The target was an HPt domain-containing protein from Vibrio, possibly just one domain of it. Its binding site lay across helices and adjoining loops, where leucines, valine and proline sat among serines and charged side chains. The binder was a nanobody, numbered here sequentially rather than by an antibody scheme.

Target sequence: MAETYIETMNHDVTQLEQLLLMGATSTQDALAILHKIKGSTAQLGLRTINQSAIYTEKLGKLASPDYPVALSSLMKEVKQSIVDVKNWKAYNARKANSPKVYCY

Starting nanobody: QVQLVESGGGLVQPGGSLRLSCAASGFTISTSDMGWYRQAPGKQRELVARFLPLDYTVYADSVKGRFTISGDNAKNTVYLQMNSLKPEDTAVYYCNALLYSRGGGREYYEYWGQGTQVTVSS

Predicted complex (target, then binder):
Amino acid sequence: MAETYIETMNHDVTQLEQLLLMGATSTQDALAILHKIKGSTAQLGLRTINQSAIYTEKLGKLASPDYPVALSSLMKEVKQSIVDVKNWKAYNARKANSPKVYCY
Amino acid sequence: QVQLVESGGGLVQPGGSLRLSCAASGFTISTSDMGWYRQAPGKQRELVARFLPLDYTVYADSVKGRFTISGDNAKNTVYLQMNSLKPEDTAVYYCNALLYSRGGGREYYEYWGQGTQVTVSS
């Protein structure tokens, strides 16, 4: 789950940044990537980022004037989540050398 | 009336630096999707950098680590700081903005400045 999330989100961020460089911020291709981000954040239970992705996708579909701000905010949150999941994974790898573990 | 005015181009030696400015009027850069493009003689216009609100930036691979796009909301101006310039950076540099409207048809408008010449030569 964590490894798949890290790989998928890195790929999606890279693809979306390439679209931004092309000026394609609200195209079907960009919206499809936002939809994938929405799904991945829901699957890992990242509720706050998932709601940001839902909101951003909606604004992109409407070509809302609020879309660029929402998109920037979402991208920052996704990049931070990759860092956070990597740290969580590293912590759990260290605890795997311990006799007893847990988590919630 | 939307207008983009570039300035700061010129002649510079390899390894030198220039700072381009794009002064915007008719809209607020703090909520806008903006970028810099360039076009060398006989070549297609290519993307250099994009600037989204909250200082989210994306760069073409050819300029990463050398160029920095930034904004000054108080002056309503976007900058391109160009360091370690190379002869291959010689081009006309254009400012671009995408402005979104509240139309249900996914309407947005693209605006361009007139461009500013950058020449990197001995």
């Amino acid at each position: 789950m964590a490894e798949t999330y890290i790989e998928t989100m890195n790929h999606d961020v890279t693809q979306l940044e390439q679209l931004l460089l092309m000026g394609a911020t609200s195209t079907q291709d960009a919206l499809a990537i936002l939809h994938k981000i929405k799904g991945s954040t829901a699957q890992l239970g990242l509720r706050t980022i998932n709601q940001s992705a839902i909101y951003t996708e909606k604004l992109g579909k409407l070509a809302s004037p609020d879309y660029p701000v929402a998109l920037s905010s979402l991208m920052k949150e996704v990049k931070q989540s990759i860092v956070d999941v990597k740290n969580w994974k590293a912590y759990n790898a260290r605890k795997a050398n311990s006799p007893k573990v847990y988590c919630y | 009336q939307v207008q983009l005015v570039e300035s700061g181009g010129g002649l510079v030696q390899p390894g030198g630096s220039l700072r381009l400015s794009c002064a915007a009027s008719g809209f607020t850069i703090s909520t806008s999707d903006m970028g810099w493009y360039r076009q060398a003689p006989g070549k297609q216009r290519e993307l250099v950098a994009r600037f989204l609100p909250l200082d989210y930036t994306v760069y073409a691979d050819s300029v990463k680590g050398r160029f920095t796009i930034s904004g000054d909301n108080a002056k309503n101006t976007v900058y391109l700081q160009m360091n370690s310039l190379k002869p291959e950076d010689t081009a006309v540099y254009y400012c671009n903005a995408l402005l979104y409207s509240r139309g249900g048809g996914r309407e947005y408008y693209e605006y361009w400045g007139q461009g500013t010449q950058v020449t990197v030569s001995s």

At the start, the binder's CDR2 lay against target helix residues including E17, L20, L21, S72 and K76, while CDR3 reached the target loops around G23 and A63. All structures and effects on binding described here were computed, not measured in a laboratory. Each candidate was made from and compared with the reference, meaning the best design so far.

The first substitution, L98->N in CDR3, was predicted to be helpful. Leucine had rested against target G23, whereas asparagine made no lasting contact. A polar side chain may have suited this position better, but the contacts did not explain the gain. This candidate became the reference.

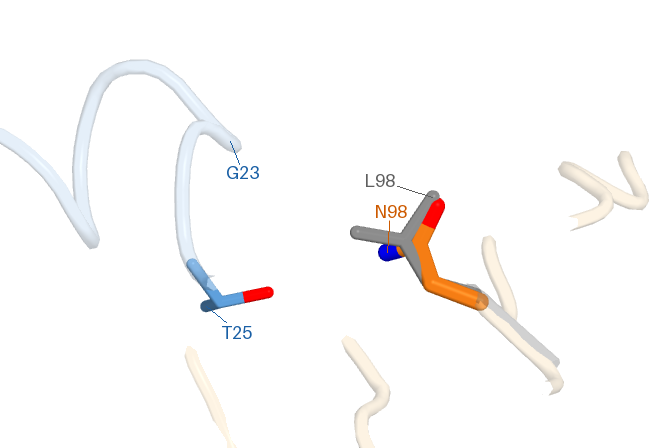
L98->N beside target G23 and T25, with the old side chain gray, the new one orange and target residues blue. In every panel, a dashed line is a polar contact in that particular model; the description keeps to bonds found in a majority of the models.

Y100->M, also in CDR3, was predicted to be harmful. Tyrosine had hydrogen-bonded to target T25 and lain against S26, A63, P65, Y67 and P68. Methionine kept only A63, probably because a thin, flexible chain could replace neither the broad ring nor its hydroxyl. A new contact between binder Y56 and target L20 did not compensate.

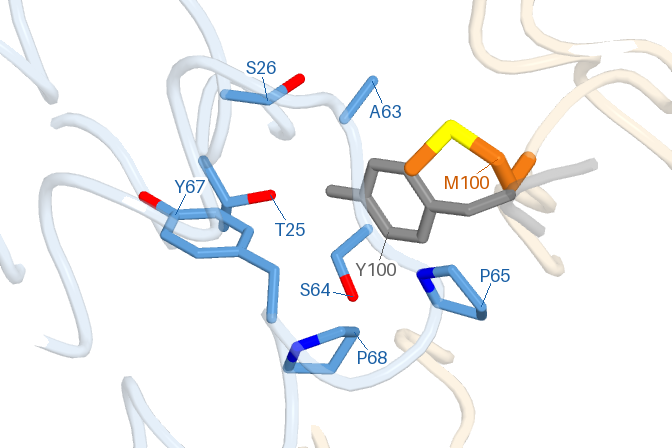
Y100->M among target T25, S26, A63, P65, Y67 and P68.

Together, L54->Q and Y56->D in CDR2 were predicted to be very harmful. The nanobody could no longer be placed reliably. L54 had touched target S73, with a backbone hydrogen bond to K76, while Y56 had hydrogen-bonded to target E17 and K79 and leaned on M75, K76 and K79. A short, negative aspartate near E17 was plausibly a poor replacement, though neither substitution was isolated.

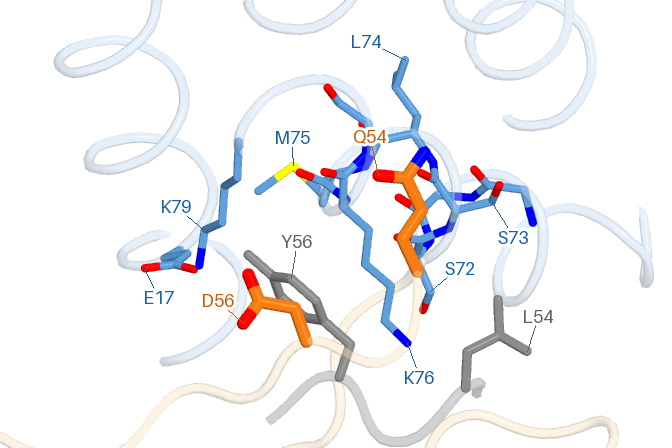
L54->Q and Y56->D laid onto the earlier pose, with target E17, S73, M75, K76 and K79.

For D33->N in CDR1 with Y59->H in CDR2, the predicted effect was very harmful, and no dependable binding arrangement emerged. D33 had hydrogen-bonded to target T25, and Y59 had only grazed target L21. Losing either the charge or the larger ring could have mattered.

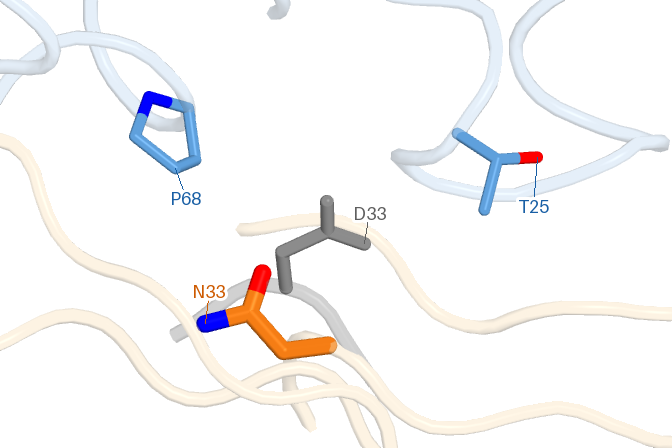
D33->N near target T25 and P68.

A candidate combining Y56->F with Y108->K in CDR3 was predicted to be very harmful. Its position on the target was uncertain. Phenylalanine kept the ring but lacked the hydroxyl that had bonded to target E17 and K79, a possible cause. However, lysine also put a charge where Y108 had brushed target G23 and S26.

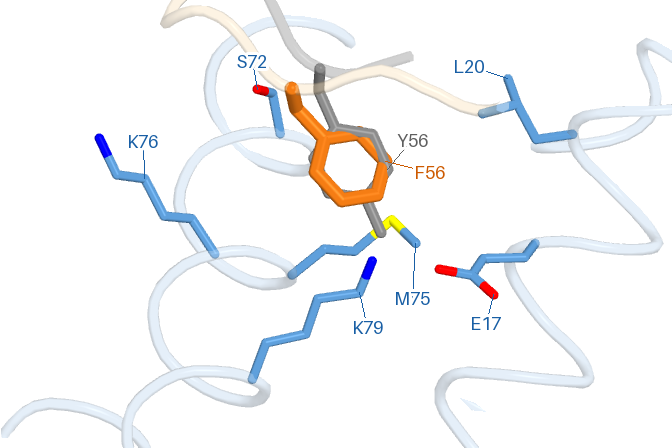
Y56->F with target E17, M75, K76 and K79.

On its own, Y59->D was predicted to be harmful. Both side chains only skimmed target L21, and binder L47 and Y56 even gained contacts with target M22 and L20, respectively. The contacts left the loss unexplained, although the tyrosine may have supported the nanobody's own structure.

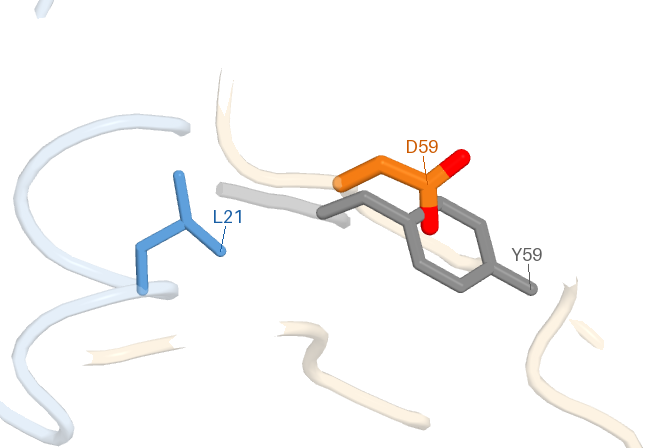
Y59->D beside target L21.

In CDR3, R106->I was predicted to be harmful. Arginine had lightly touched target L62 and A63, and isoleucine brushed only A63. So marginal a position was probably exposed to water, which would suit a charged side chain better than a greasy one.

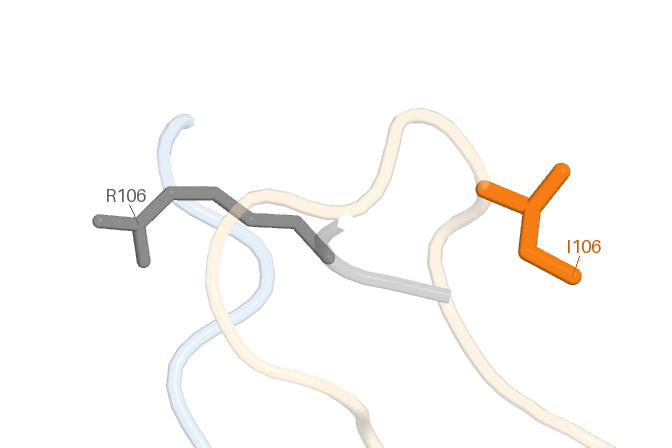
R106->I, with the old binder laid onto the new pose.

Pairing V58->L in CDR2 with E107->G in CDR3 was predicted to be helpful. Valine had contacted target E17 and L21, and the longer leucine reached L20 as well, plausibly covering this hydrophobic patch more fully. Glycine grazed target A63, where glutamate had made no stable contact. Either could have contributed, and both entered the reference.

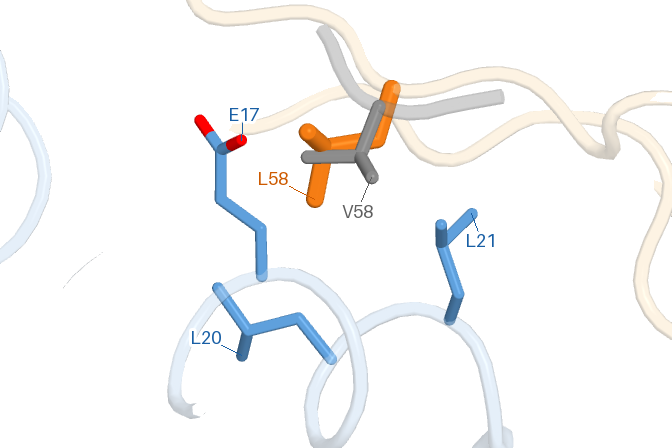
V58->L against target E17, L20 and L21.

L54->N with E110->D in CDR3 was predicted to be very harmful, leaving no trustworthy placement. Leucine had lain against target S72 and S73 while its backbone bonded to K76, and E110 had made no regular contact. Loss of leucine's nonpolar surface was a likely explanation, but an effect on CDR3 could not be excluded.

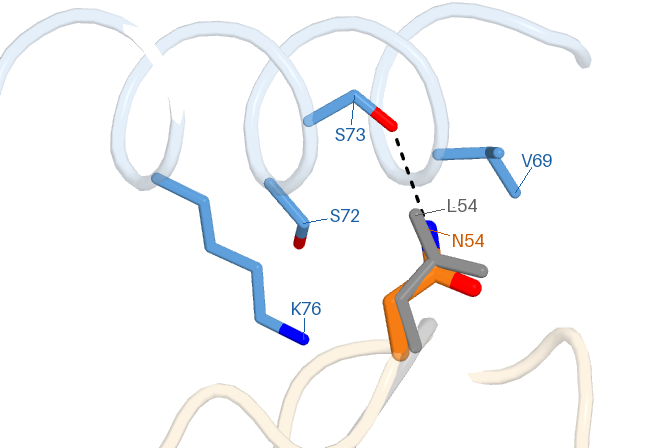
L54->N near target V69, S72, S73 and K76.

The CDR3 substitutions R102->S and G104->S were predicted to be very harmful. Neither position held a steady contact before or after, so the interface offered no explanation. Glycine can adopt backbone angles that serine disfavors, and the loop may have needed that freedom.

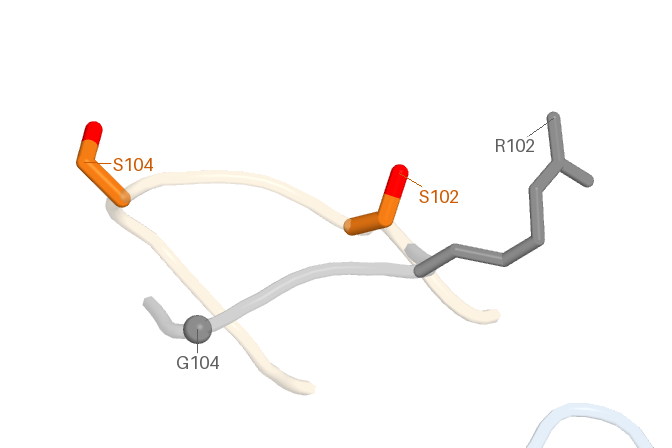
R102->S and G104->S, with the old binder laid onto the new pose.

Making Y56->Q and L58->Y at once was predicted to be very harmful. No convincing complex formed in the prediction. Glutamine could still make hydrogen bonds but lacked the ring that had rested on target M75, K76 and K79. Tyrosine, meanwhile, may have been too bulky for leucine's place against target E17, L20 and L21.

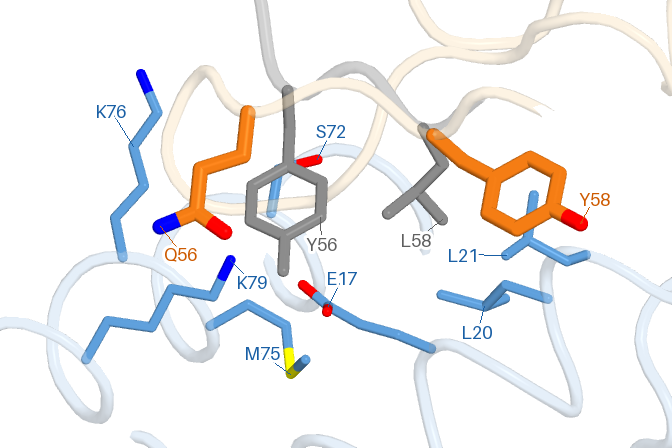
Y56->Q and L58->Y laid onto the earlier pose, with target E17, L20, L21, M75, K76 and K79.

D33->V with R102->S was predicted to be harmless, leaving the design about level. Valine kept aspartate's contact with target P68 and added T25, and serine brushed target P65, but binder R50 lost its packing against target L20. These changes may have cancelled out, and the reference stayed. In this pairing, at least, binder position 33 needed no charge.

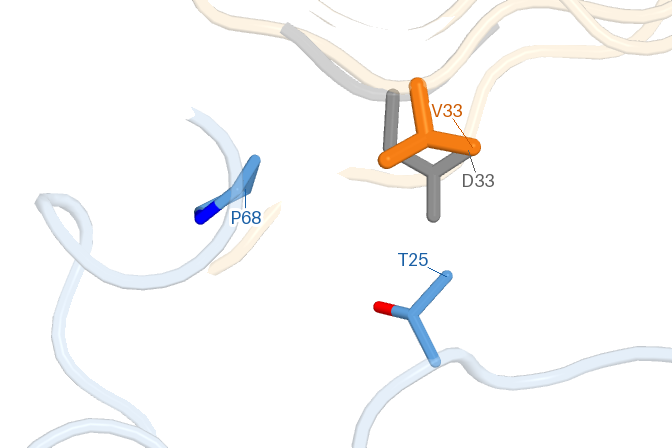
D33->V near target T25 and P68.

Combined with G105->P, R102->S was predicted to be helpful. Serine lightly touched target L62 and A63, where arginine had held no contact, while position 105 stayed clear of the target. Proline may have stiffened CDR3 in a useful shape, though its share was not isolated. Both substitutions joined the reference. In hindsight, G104->S looked the likelier problem in the earlier serine pair.

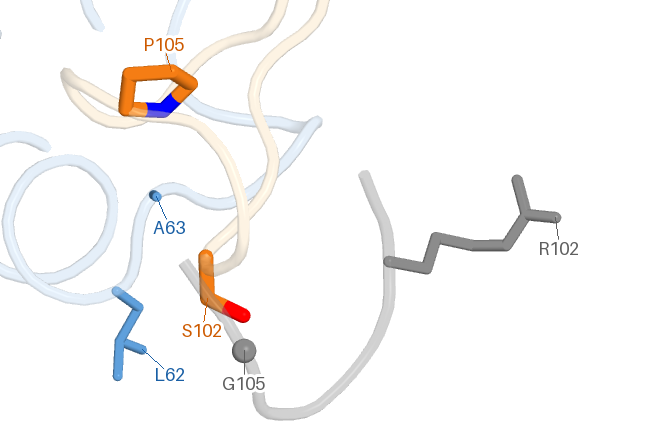
R102->S and G105->P near target L62 and A63, with the old binder laid onto the new pose.

Within CDR2, P53->N plus Y56->H was predicted to be very harmful, and the binding orientation became unclear. Proline had nestled against target P68 and V69, with its backbone bonded to S72. Asparagine lacked that rigid nonpolar ring, and histidine was perhaps too short to bridge target E17 and K79 as tyrosine had.

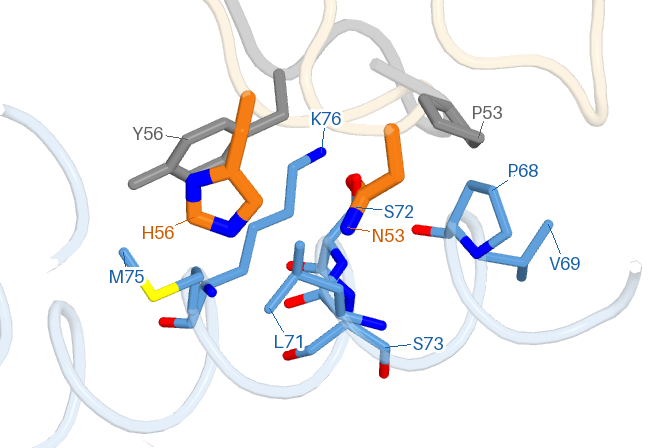
P53->N and Y56->H laid onto the earlier pose, with target P68, V69, S72, M75 and K76.

P53->R alone was predicted to be very harmful. This single change was enough to prevent reliable placement. Compact proline probably both fitted against target P68 and V69 and held the backbone ready to bond with S72, roles for which arginine, like asparagine, was poorly suited.

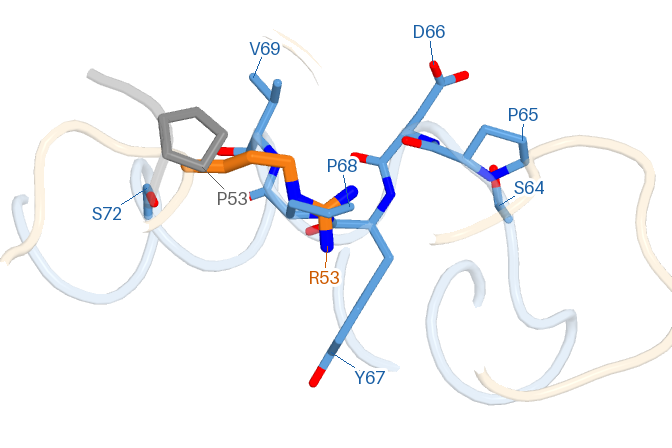
P53->R laid onto the earlier pose, with target P68, V69 and S72.

The candidate carrying D33->E and the CDR2 substitution L52->K was predicted to be very harmful, with no well-defined complex. D33 had contacted target P68, and L52 had skimmed target L20 and S72. Glutamate may have crowded P68, or lysine may have brought a charge too near the hydrophobic L20.

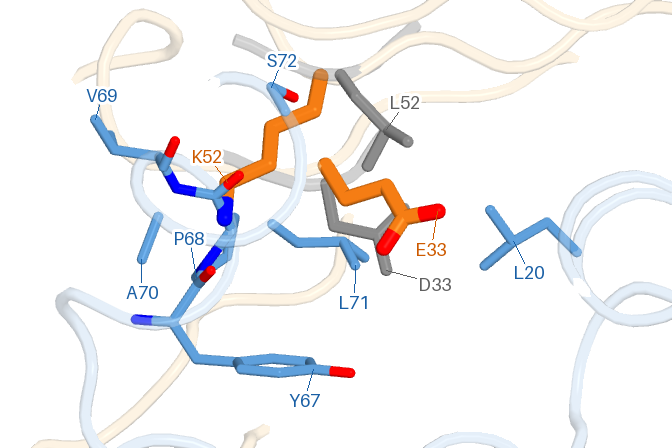
D33->E and L52->K laid onto the earlier pose, with target L20, P68 and S72.

T28->S in CDR1 together with L54->G was predicted to be very harmful. Position 28 made no consistent contact in either form. Glycine kept the backbone bond to target K76 but lost leucine's packing against S72, S73 and K76. Binder L52 gained contacts with target L71 and S72, as did Y56 with S72. However, binder T31 lost target V69, D33 lost target P68, and R50 lost its bond to the target's G23 backbone. Removing the leucine side chain may thus have shifted the wider interface.

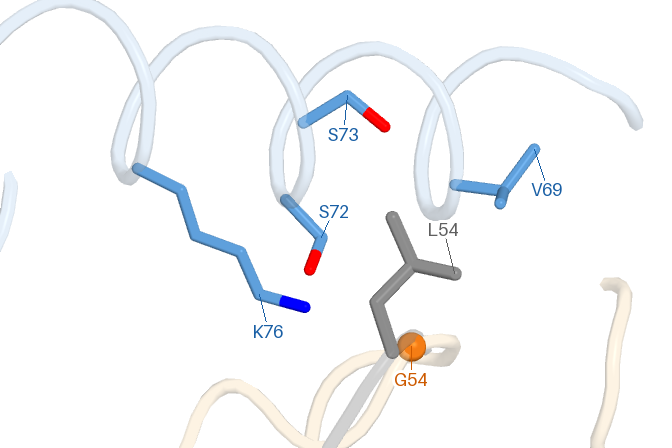
L54->G near target V69, S72, S73 and K76.

The best design overall carried L98->N, V58->L, E107->G, R102->S and G105->P, which together were predicted to be very helpful relative to the start.

Final nanobody: QVQLVESGGGLVQPGGSLRLSCAASGFTISTSDMGWYRQAPGKQRELVARFLPLDYTLYADSVKGRFTISGDNAKNTVYLQMNSLKPEDTAVYYCNANLYSSGGPRGYYEYWGQGTQVTVSS

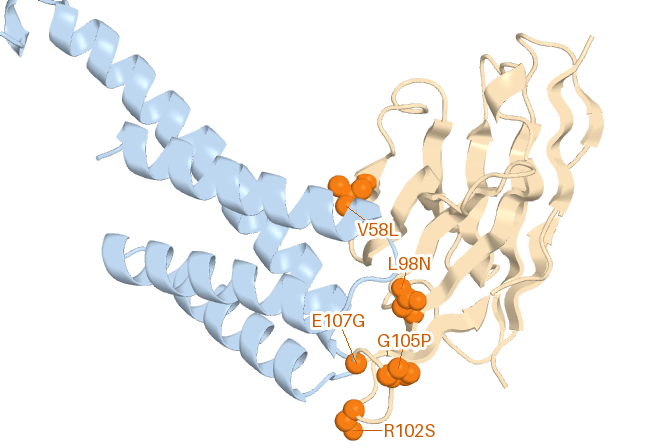
The final complex, with the target pale blue, the binder pale orange and side chains that differ from the start as orange spheres.

The predictions favored a binder anchored on the target helices through CDR2. That meant a compact proline at 53 against target P68 and V69, and a leucine at 54 along target S72, S73 and K76. It also meant a tyrosine at 56, offering both a ring and hydrogen bonds to target E17 and K79, and a leucine at 58 over target L20 and L21. The evidence for 54, 56 and 58 came only from paired substitutions. Binder R50 added hydrogen bonds to the target backbone at L20 and G23.

In CDR3, the predictions favored tyrosine at 100 against target Y67 and P68, and asparagine over leucine at 98. Binder S101 and Y108 bonded to the target backbone at A63 and T25, respectively. The changes to avoid were polar or charged replacements in the nonpolar CDR2 core, glycine at 54, any tested replacement of Y56, aspartate at 59, isoleucine at 106 and probably the loss of G104.